Researcher: The target is DNA-directed RNA polymerase subunit Rpo5: MKREILKHQLVPEHVILNESEAKRVLKELDAHPEQLPKIKTTDPVAKAIGAKRGDIVKIIRKSPTAEEFVTYRLVQD

The starting minibinder is: SYMSPDDLFEFVLKTFAFIEKIIKEGLSSKETLREIERIIPILEKEKKGVESDIIRDMIEILLRELRKLAKEILQ

Folding the sequences together gives this model.
């Protein structure tokens, strides 16, 4: 089976942005933090990566065609 | 009833590991197909009840990959 080609696209990557990265991203998006989609502090993914209220999480998903889709979420209660 | 959020997340991670094993080892046995076919309806059910958008997106990825692998094994 030639399935090796597909393996790098399975798990989305989740990265907590530091303060300078968060400010840069918000400026690039021309967005206030409250305009971002949300993730709750009680979300098992947020808990697993140690995300806290007010953090911005970068989510990197690769498609089967090798395109990257990047989204950002604000951690809130 | 639905799994707890923590149990569902663990199940999702185990399912990703299962798929990676299939791909790495080139698994195509009837036992592998049966396990895929067991997992799919569980994920379809849990997707309906999950509150986490992130976990729901992971479930959608898993369903897509499992269906693709099942189809390839049946060929």
């Amino acid at each position: 089976m030639k399935r090796e080609i597909l393996k790098h696209q399975l798990v989305p990557e989740h990265v907590i942005l530091n303060e300078s990265e968060a400010k840069r991203v918000l400026k690039e998006l021309d967005a206030h933090p409250e305009q971002l989609p949300k993730i709750k502090t009680t979300d098992p993914v947020a808990k697993a990566i140690g995300a806290k209220r007010g953090d911005i999480v970068k989510i990197i998903r690769k498609s089967p065609t090798a395109e990257e889709f990047v989204t950002y979420r604000l951690v809130q209660d | 009833s639905y799994m707890s959020p923590d149990d569902l997340f663990e199940f999702v991670l185990k399912t990703f590991a299962f798929i990676e094993k299939i791909i790495k080892e080139g698994l195509s046995s009837k036992e592998t197909l049966r396990e895929i076919e067991r997992i799919i309806p569980i994920l379809e059910k849990e997707k309906k009840g999950v509150e986490s958008d992130i976990i729901r997106d992971m479930i959608e990825i898993l369903l897509r990959e499992l269906r693709k692998l099942a189809k390839e094994i049946l060929q």

Modeller: Every structure and binding effect here is computed rather than measured.

Researcher: In the binder's first helix, Phe9 packs against target Pro44, Val45 and Ala48, and Ile19 against Leu10. In its third, Ile54 meets target His14, Ile39, Val45, Ile59 and Arg73. Rate Phe9Val/Ile19Met/Ile54Met: helps, hurts or neutral?

Modeller: It hurts predicted binding badly, leaving no reliable pose. Valine may be too small to replace the ring, but either methionine could contribute.

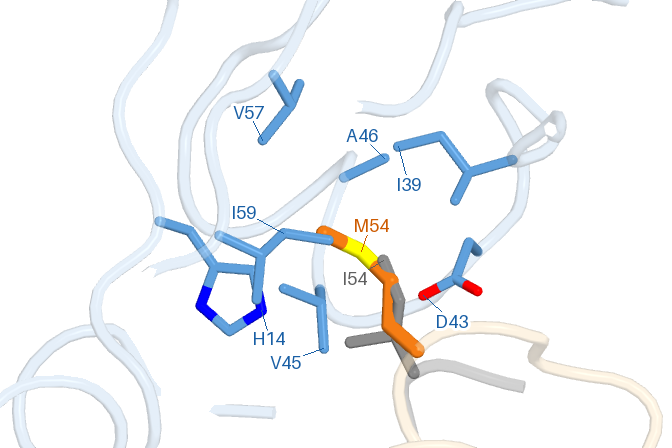
Ile54Met near target His14, Ile39, Val45 and Ile59, with the old side chain gray, the new orange and the target's residues blue. The close-ups each come from a single predicted structure, whose polar contacts are dashed; the description keeps to bonds found in a majority of the models.

Researcher: Near the binder's C-terminus, Glu72 grazes target Met1 and Ile73 has no lasting contact. Does Glu72Asp/Ile73Gln weaken or strengthen binding?

Modeller: Neither; predicted binding is steady, and the starting design remains the baseline. Neither new residue engages the target, suggesting this end matters little. Binder Ile19 also loses target Leu10, without evident cost.

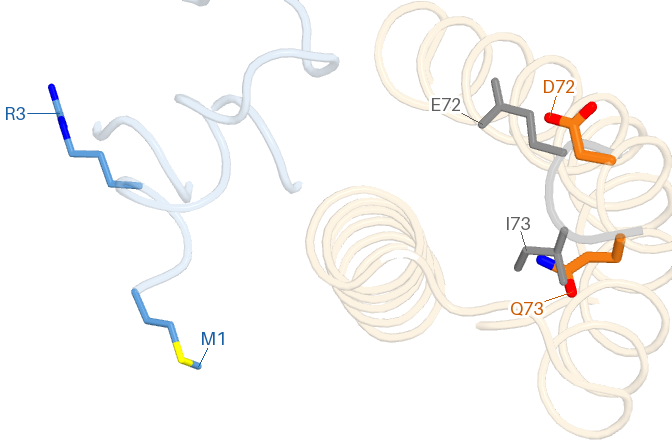
Glu72Asp/Ile73Gln with target Met1 and Arg3.

Researcher: Phe9Ile/Lys68Thr/Ile73Pro changes the ring, Ile73 and third-helix Lys68, which brushes target Leu6. A better or worse binder?

Modeller: A far worse one, by prediction, with no dependable placement. Isoleucine may cover the ring's hydrophobic patch poorly, and proline could fray the helix end.

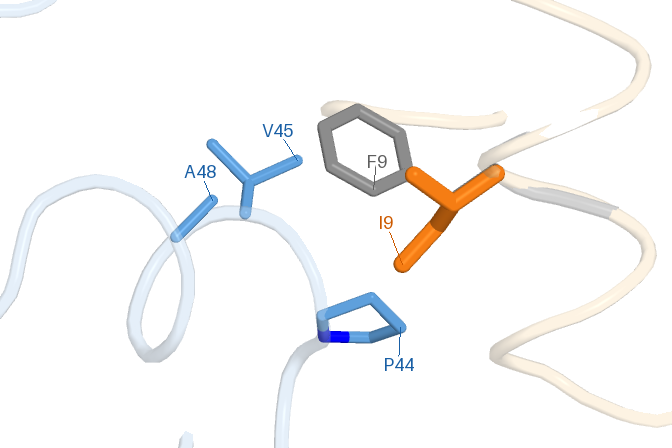
Phe9Ile overlaid on the earlier design's pose, with target Pro44, Val45 and Ala48.

Researcher: Binder Asp6, in helix one, forms a salt bridge with target Lys47, while Glu20 has no steady partner. Ile61, in helix three, contacts target Pro12 and Arg61. What is your best estimate for Asp6Ser/Glu20Asp/Ile61Val?

Modeller: It greatly weakens binding, by this estimate, and the pose is uncertain. Removing a charge pair while trimming a hydrophobic contact may loosen both helices' hold.

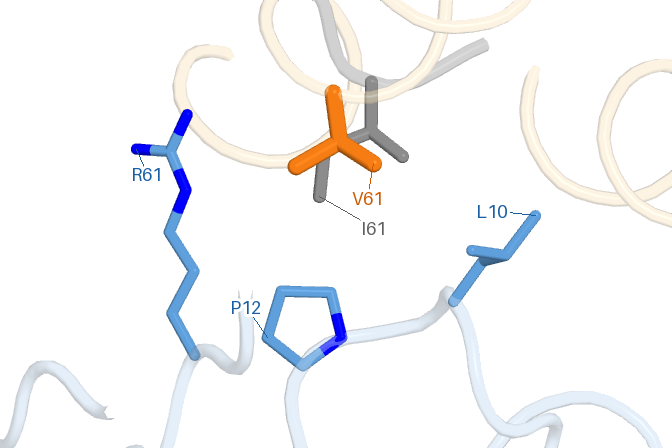
Ile61Val with target Leu10, Pro12 and Arg61.

Researcher: Glu65Ala/Glu72Asp shortens two third-helix residues, which respectively lean on target Leu10 and skim Met1. Does binding improve on the baseline?

Modeller: No, predicted binding is on a par, so the baseline stays. Neither replacement keeps a target contact, which suggests both glutamates are dispensable.

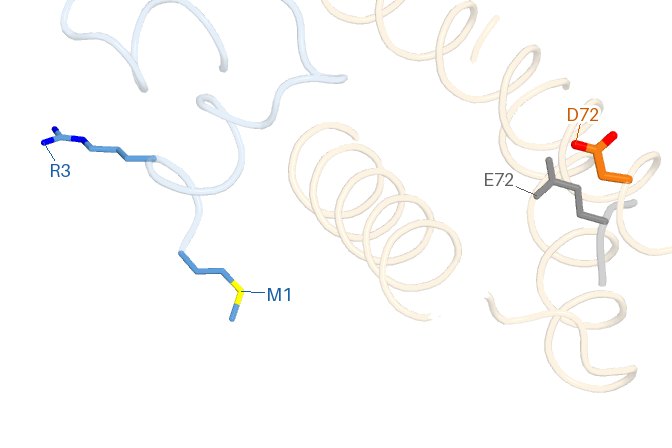
Glu72Asp with target Met1 and Arg3.

Researcher: Rate Asp6Phe/Glu72Gly, which replaces the partner of target Lys47 and the light contact with Met1: helps, hurts or neutral?

Modeller: It hurts in the prediction, and no trustworthy pose emerges. Phenylalanine cannot form the salt bridge, and glycine may destabilize the helix.

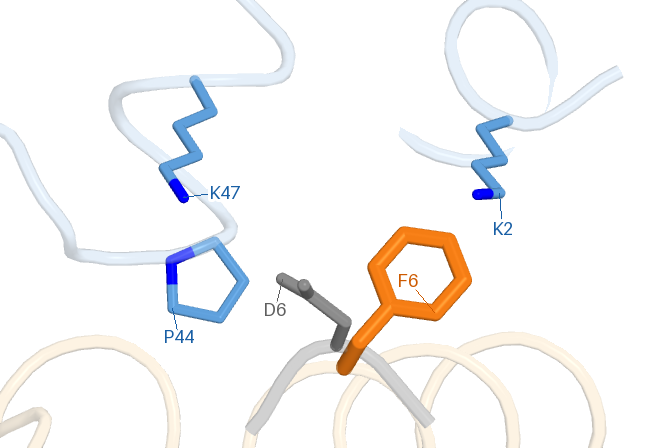
Asp6Phe with target Lys2, Pro44 and Lys47.

Researcher: Binder Ile23, in helix one, rests on target Arg3. Asp53, at the start of helix three, forms a salt bridge with target Arg73. Does Ile23Lys/Asp53Pro weaken or strengthen binding?

Modeller: It strengthens predicted binding and becomes the baseline. Pro53 packs against target Arg73, Lys23 grazes target Leu10, and binder Phe16 gains target Ile5. Binder Ile19 and Ile54 lose their packing against Leu10 and Arg73, respectively. Proline often suits a helix's first turn, which may offset the lost bridge, but neither mutation is tested alone.

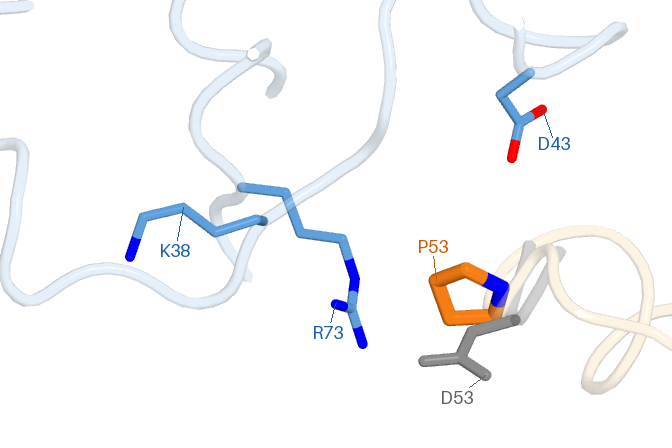
Asp53Pro with target Lys38, Asp43 and Arg73.

Researcher: Binder Phe9 now reaches target Leu6 too, Asp6 still pairs with Lys47, and nearby Glu10 has no stable target contact. Would you estimate that Asp6Glu/Phe9Leu/Glu10Met strengthens, weakens or preserves binding?

Modeller: Weakens, by this estimate. Glu6 keeps the bridge and Met10 stays unengaged, but Leu9 reaches only target Pro44 and Val45, and binder Phe16 loses Ile5. Poorer coverage of the hydrophobic patch is a likely cause.

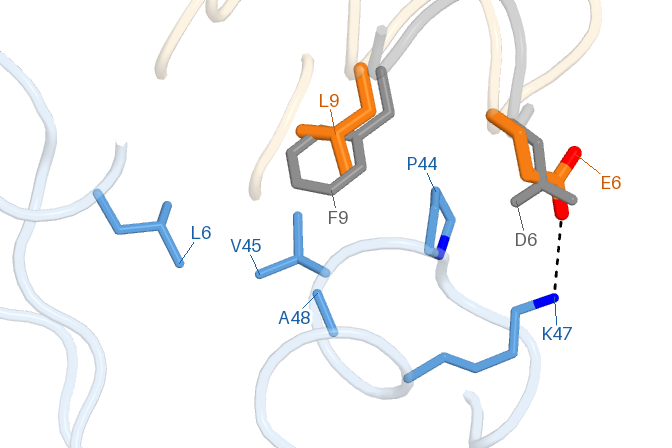
Asp6Glu/Phe9Leu with target Leu6, Pro44, Val45, Lys47 and Ala48.

Researcher: Asp6Trp/Phe9Ile replaces that same bridging acid and ring. Does this variant bind better than the baseline?

Modeller: No, predicted binding declines sharply, without a credible pose. The binder probably suffers from giving up neighbouring charged and aromatic contacts together.

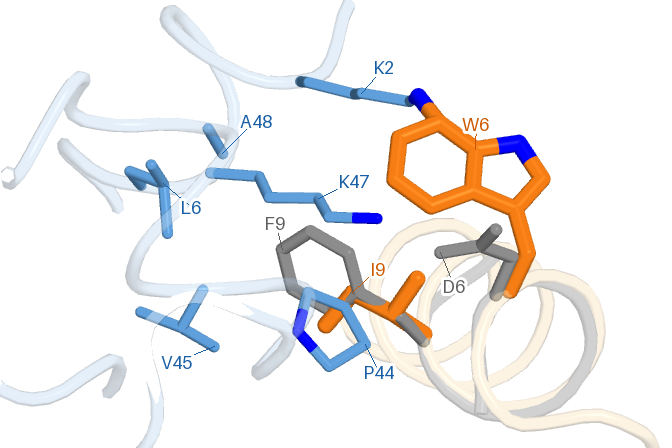
Asp6Trp/Phe9Ile with target Leu6, Pro44, Val45, Lys47 and Ala48.

Researcher: In this baseline, binder Glu20 lies against target His8. In the loop before helix three, Glu51 forms a salt bridge with target Lys40, and Ser52 hydrogen-bonds to target Asp43. How do you rate Glu20Gln/Glu51Asp/Ser52Asp?

Modeller: It hurts modelled binding severely, and the placement is unresolved. Asp52 would swap a hydrogen-bond donor for a negative charge beside target Asp43, so repulsion is plausible. The shorter Asp51 might also miss Lys40.

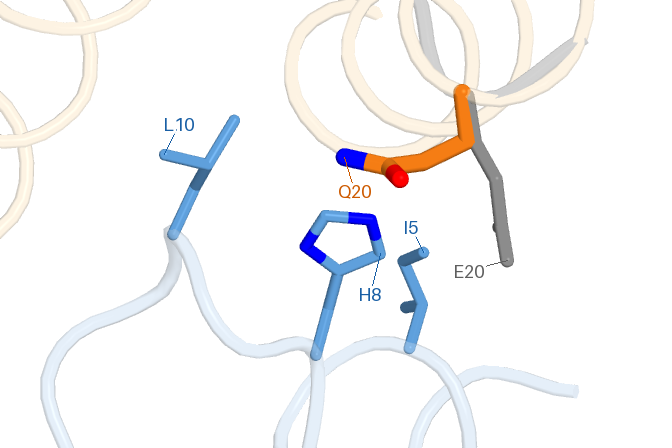
Glu20Gln overlaid on the earlier design's pose, with target Ile5, His8 and Leu10.

Researcher: Leu13Tyr/Glu20Gln alters first-helix residues touching target Ile5 and His8, respectively. Does it weaken or strengthen binding?

Modeller: It weakens predicted binding greatly, with no reliable pose to explain why. Tyrosine may be too bulky there, though Glu20Gln, shared with the previous variant, is also suspect.

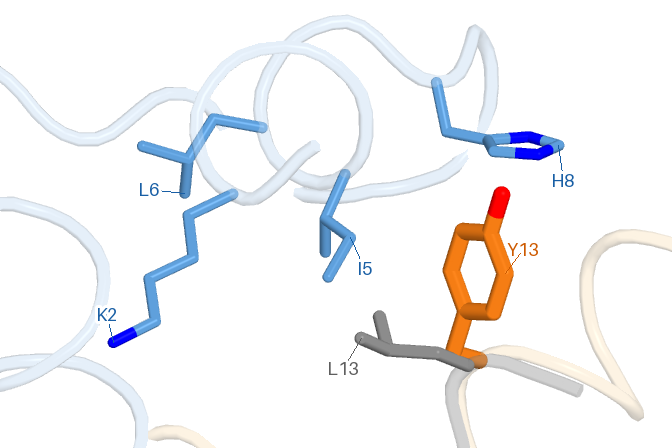
Leu13Tyr with target Lys2, Ile5, Leu6 and His8.

Researcher: At those same contacts, does Leu13Arg/Glu20Asp make a better or worse binder?

Modeller: A worse binder, as modelled. Arg13 retains target Ile5, and Asp20 hydrogen-bonds to His8. Binder Phe16 gains target His8 and Ile61 gains Leu10, while Phe9 trades target Leu6 for Ile5 and Ile54 loses Ile59. These mixed changes don't explain the decline, though placing arginine's charge against a hydrophobic surface may be costly.

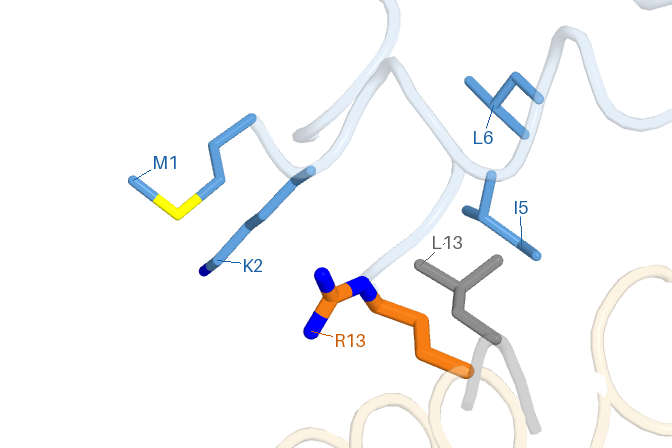
Leu13Arg with target Met1, Lys2, Ile5 and Leu6.

Researcher: Binder Ile19 now just brushes target Leu10, while Ile55, in helix three, sits against target Pro44 and Val45. What is your estimate for Ile19Trp/Ile55Phe?

Modeller: Much weaker binding is expected, and no convincing complex appears. Both side chains grow, so crowding is plausible, particularly where position 55 shares its patch with binder Phe9.

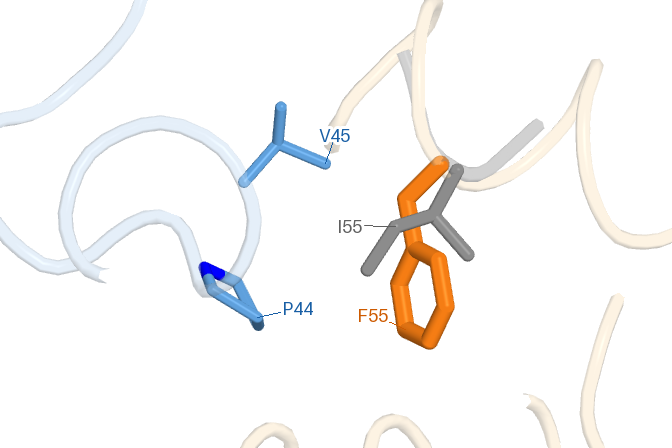
Ile55Phe with target Pro44 and Val45.

Researcher: Binder Ile22, in helix one, and Gly26, in the following loop, have no steady target contacts. Ile54 touches target His14, Ile39, Val45 and Ile59. Does Ile22Val/Gly26Lys/Ile54Ser improve on the baseline?

Modeller: Yes, predicted binding improves greatly, making this the new baseline. Ser54 hydrogen-bonds to target His14 and still packs against it and Val45. Binder Glu20 gains a hydrogen bond to target His8, and Met58 gains contact with Val45. A small polar side chain may let the helix settle better. Val22 and Lys26 stay off the target, but could help indirectly.

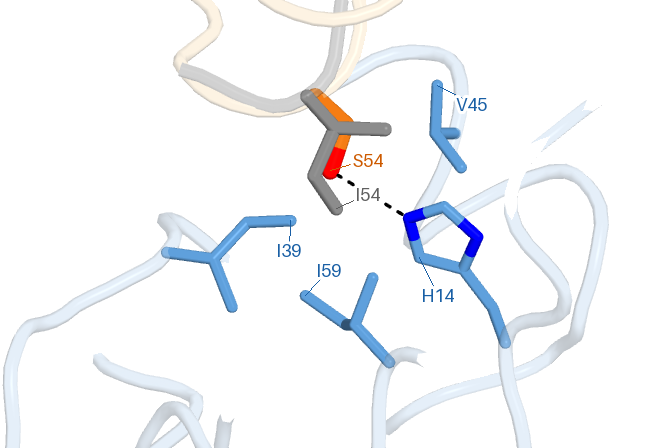
Ile54Ser with target His14, Ile39, Val45 and Ile59.

Researcher: Binder Ala17, in helix one, skims target Ile5, Glu20 bonds to His8, and Ile61 meets Pro12 and Arg61. Rate Ala17Gln/Glu20Arg/Ile61Leu: helps, hurts or neutral?

Modeller: It hurts computed binding. Gln17 packs against target Ile5, but Arg20 touches His8 without the hydrogen bond, and Leu61 keeps only Pro12. Binder Phe16 and Met58 lose target Ile5 and Val45, respectively. These losses probably add up.

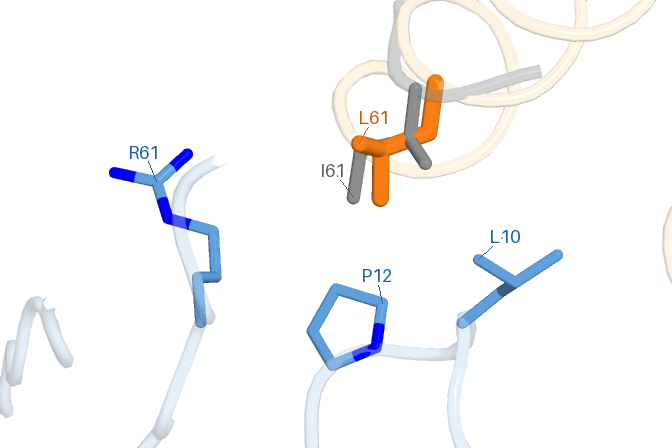
Ile61Leu with target Leu10, Pro12 and Arg61.

Researcher: Phe9Trp/Ile61His/Glu65Gln changes the ring on the target's Pro44 patch and the residues against its Pro12 and Leu10. Does that weaken or strengthen binding?

Modeller: It weakens predicted binding drastically, and the pose is in doubt. Tryptophan may overfill the patch, and histidine may be too polar for Pro12.

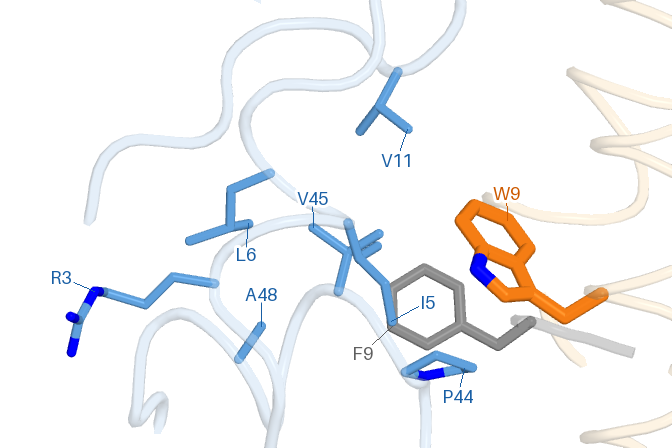
Phe9Trp with target Leu6, Pro44, Val45 and Ala48.

Researcher: Phe9Trp/Ser54Tyr changes that ring and the serine bonded to target His14. A better or worse binder?

Modeller: A far worse one, by prediction, with no secure placement. Tyrosine probably cannot fit where serine does, though the tryptophan could account for the drop by itself.

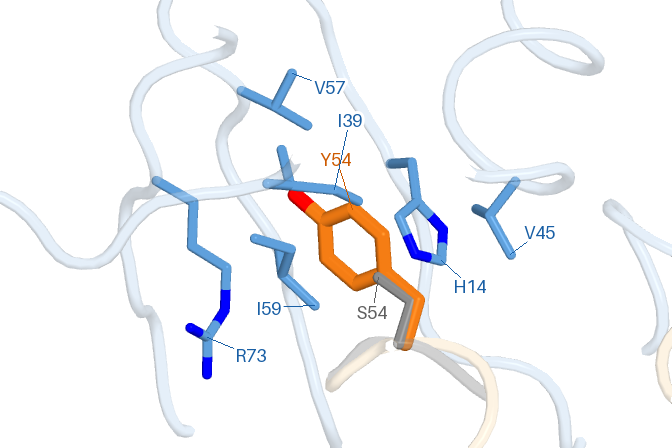
Ser54Tyr with target His14, Ile39, Val45, Ile59 and Arg73.

Researcher: Which design is best overall?

Modeller: The one carrying Ile22Val/Ile23Lys/Gly26Lys/Asp53Pro/Ile54Ser, which has a confidently modelled interface and far better predicted binding than the start: SYMSPDDLFEFVLKTFAFIEKVKKEKLSSKETLREIERIIPILEKEKKGVESPSIRDMIEILLRELRKLAKEILQ

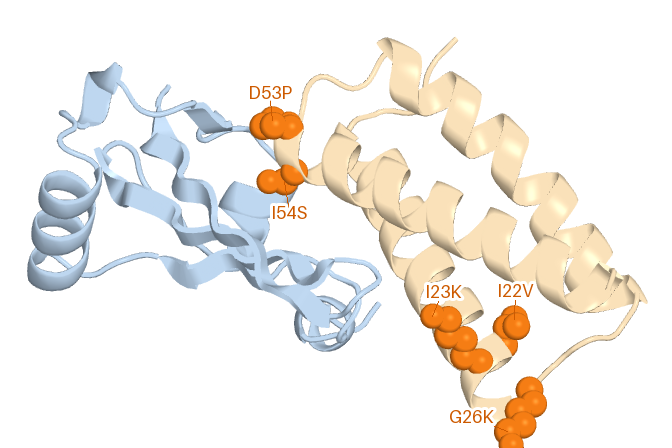
The final complex, with the target pale blue, the binder pale orange and side chains that differ from the start as orange spheres.

Researcher: What does this target want from a binder?

Modeller: The predictions favor a closely fitted hydrophobic face. On the binder's first helix, Phe9 covers target Leu6, Pro44, Val45 and Ala48, Leu13 meets target Ile5 and Leu6, and Phe16 meets target Ile5, Leu10 and Val11. On the third, medium-sized Ile55 and Met58 share target Val45, Ile61 lies against Pro12 and Arg61, and Pro53 starts the helix beside Arg73.

They also favor specific polar partners: acids at binder positions 6 and 20 for target Lys47 and His8, and serines at 52 and 54 for target Asp43 and His14. Binder positions 65, 72 and 73 tolerate some substitutions.

They disfavor replacing Phe9 or Ile61, removing the charge at 6, putting an acid at 52, or adding bulk at 13, 54 or 55. Every variant combines mutations, so each of these preferences is an inference.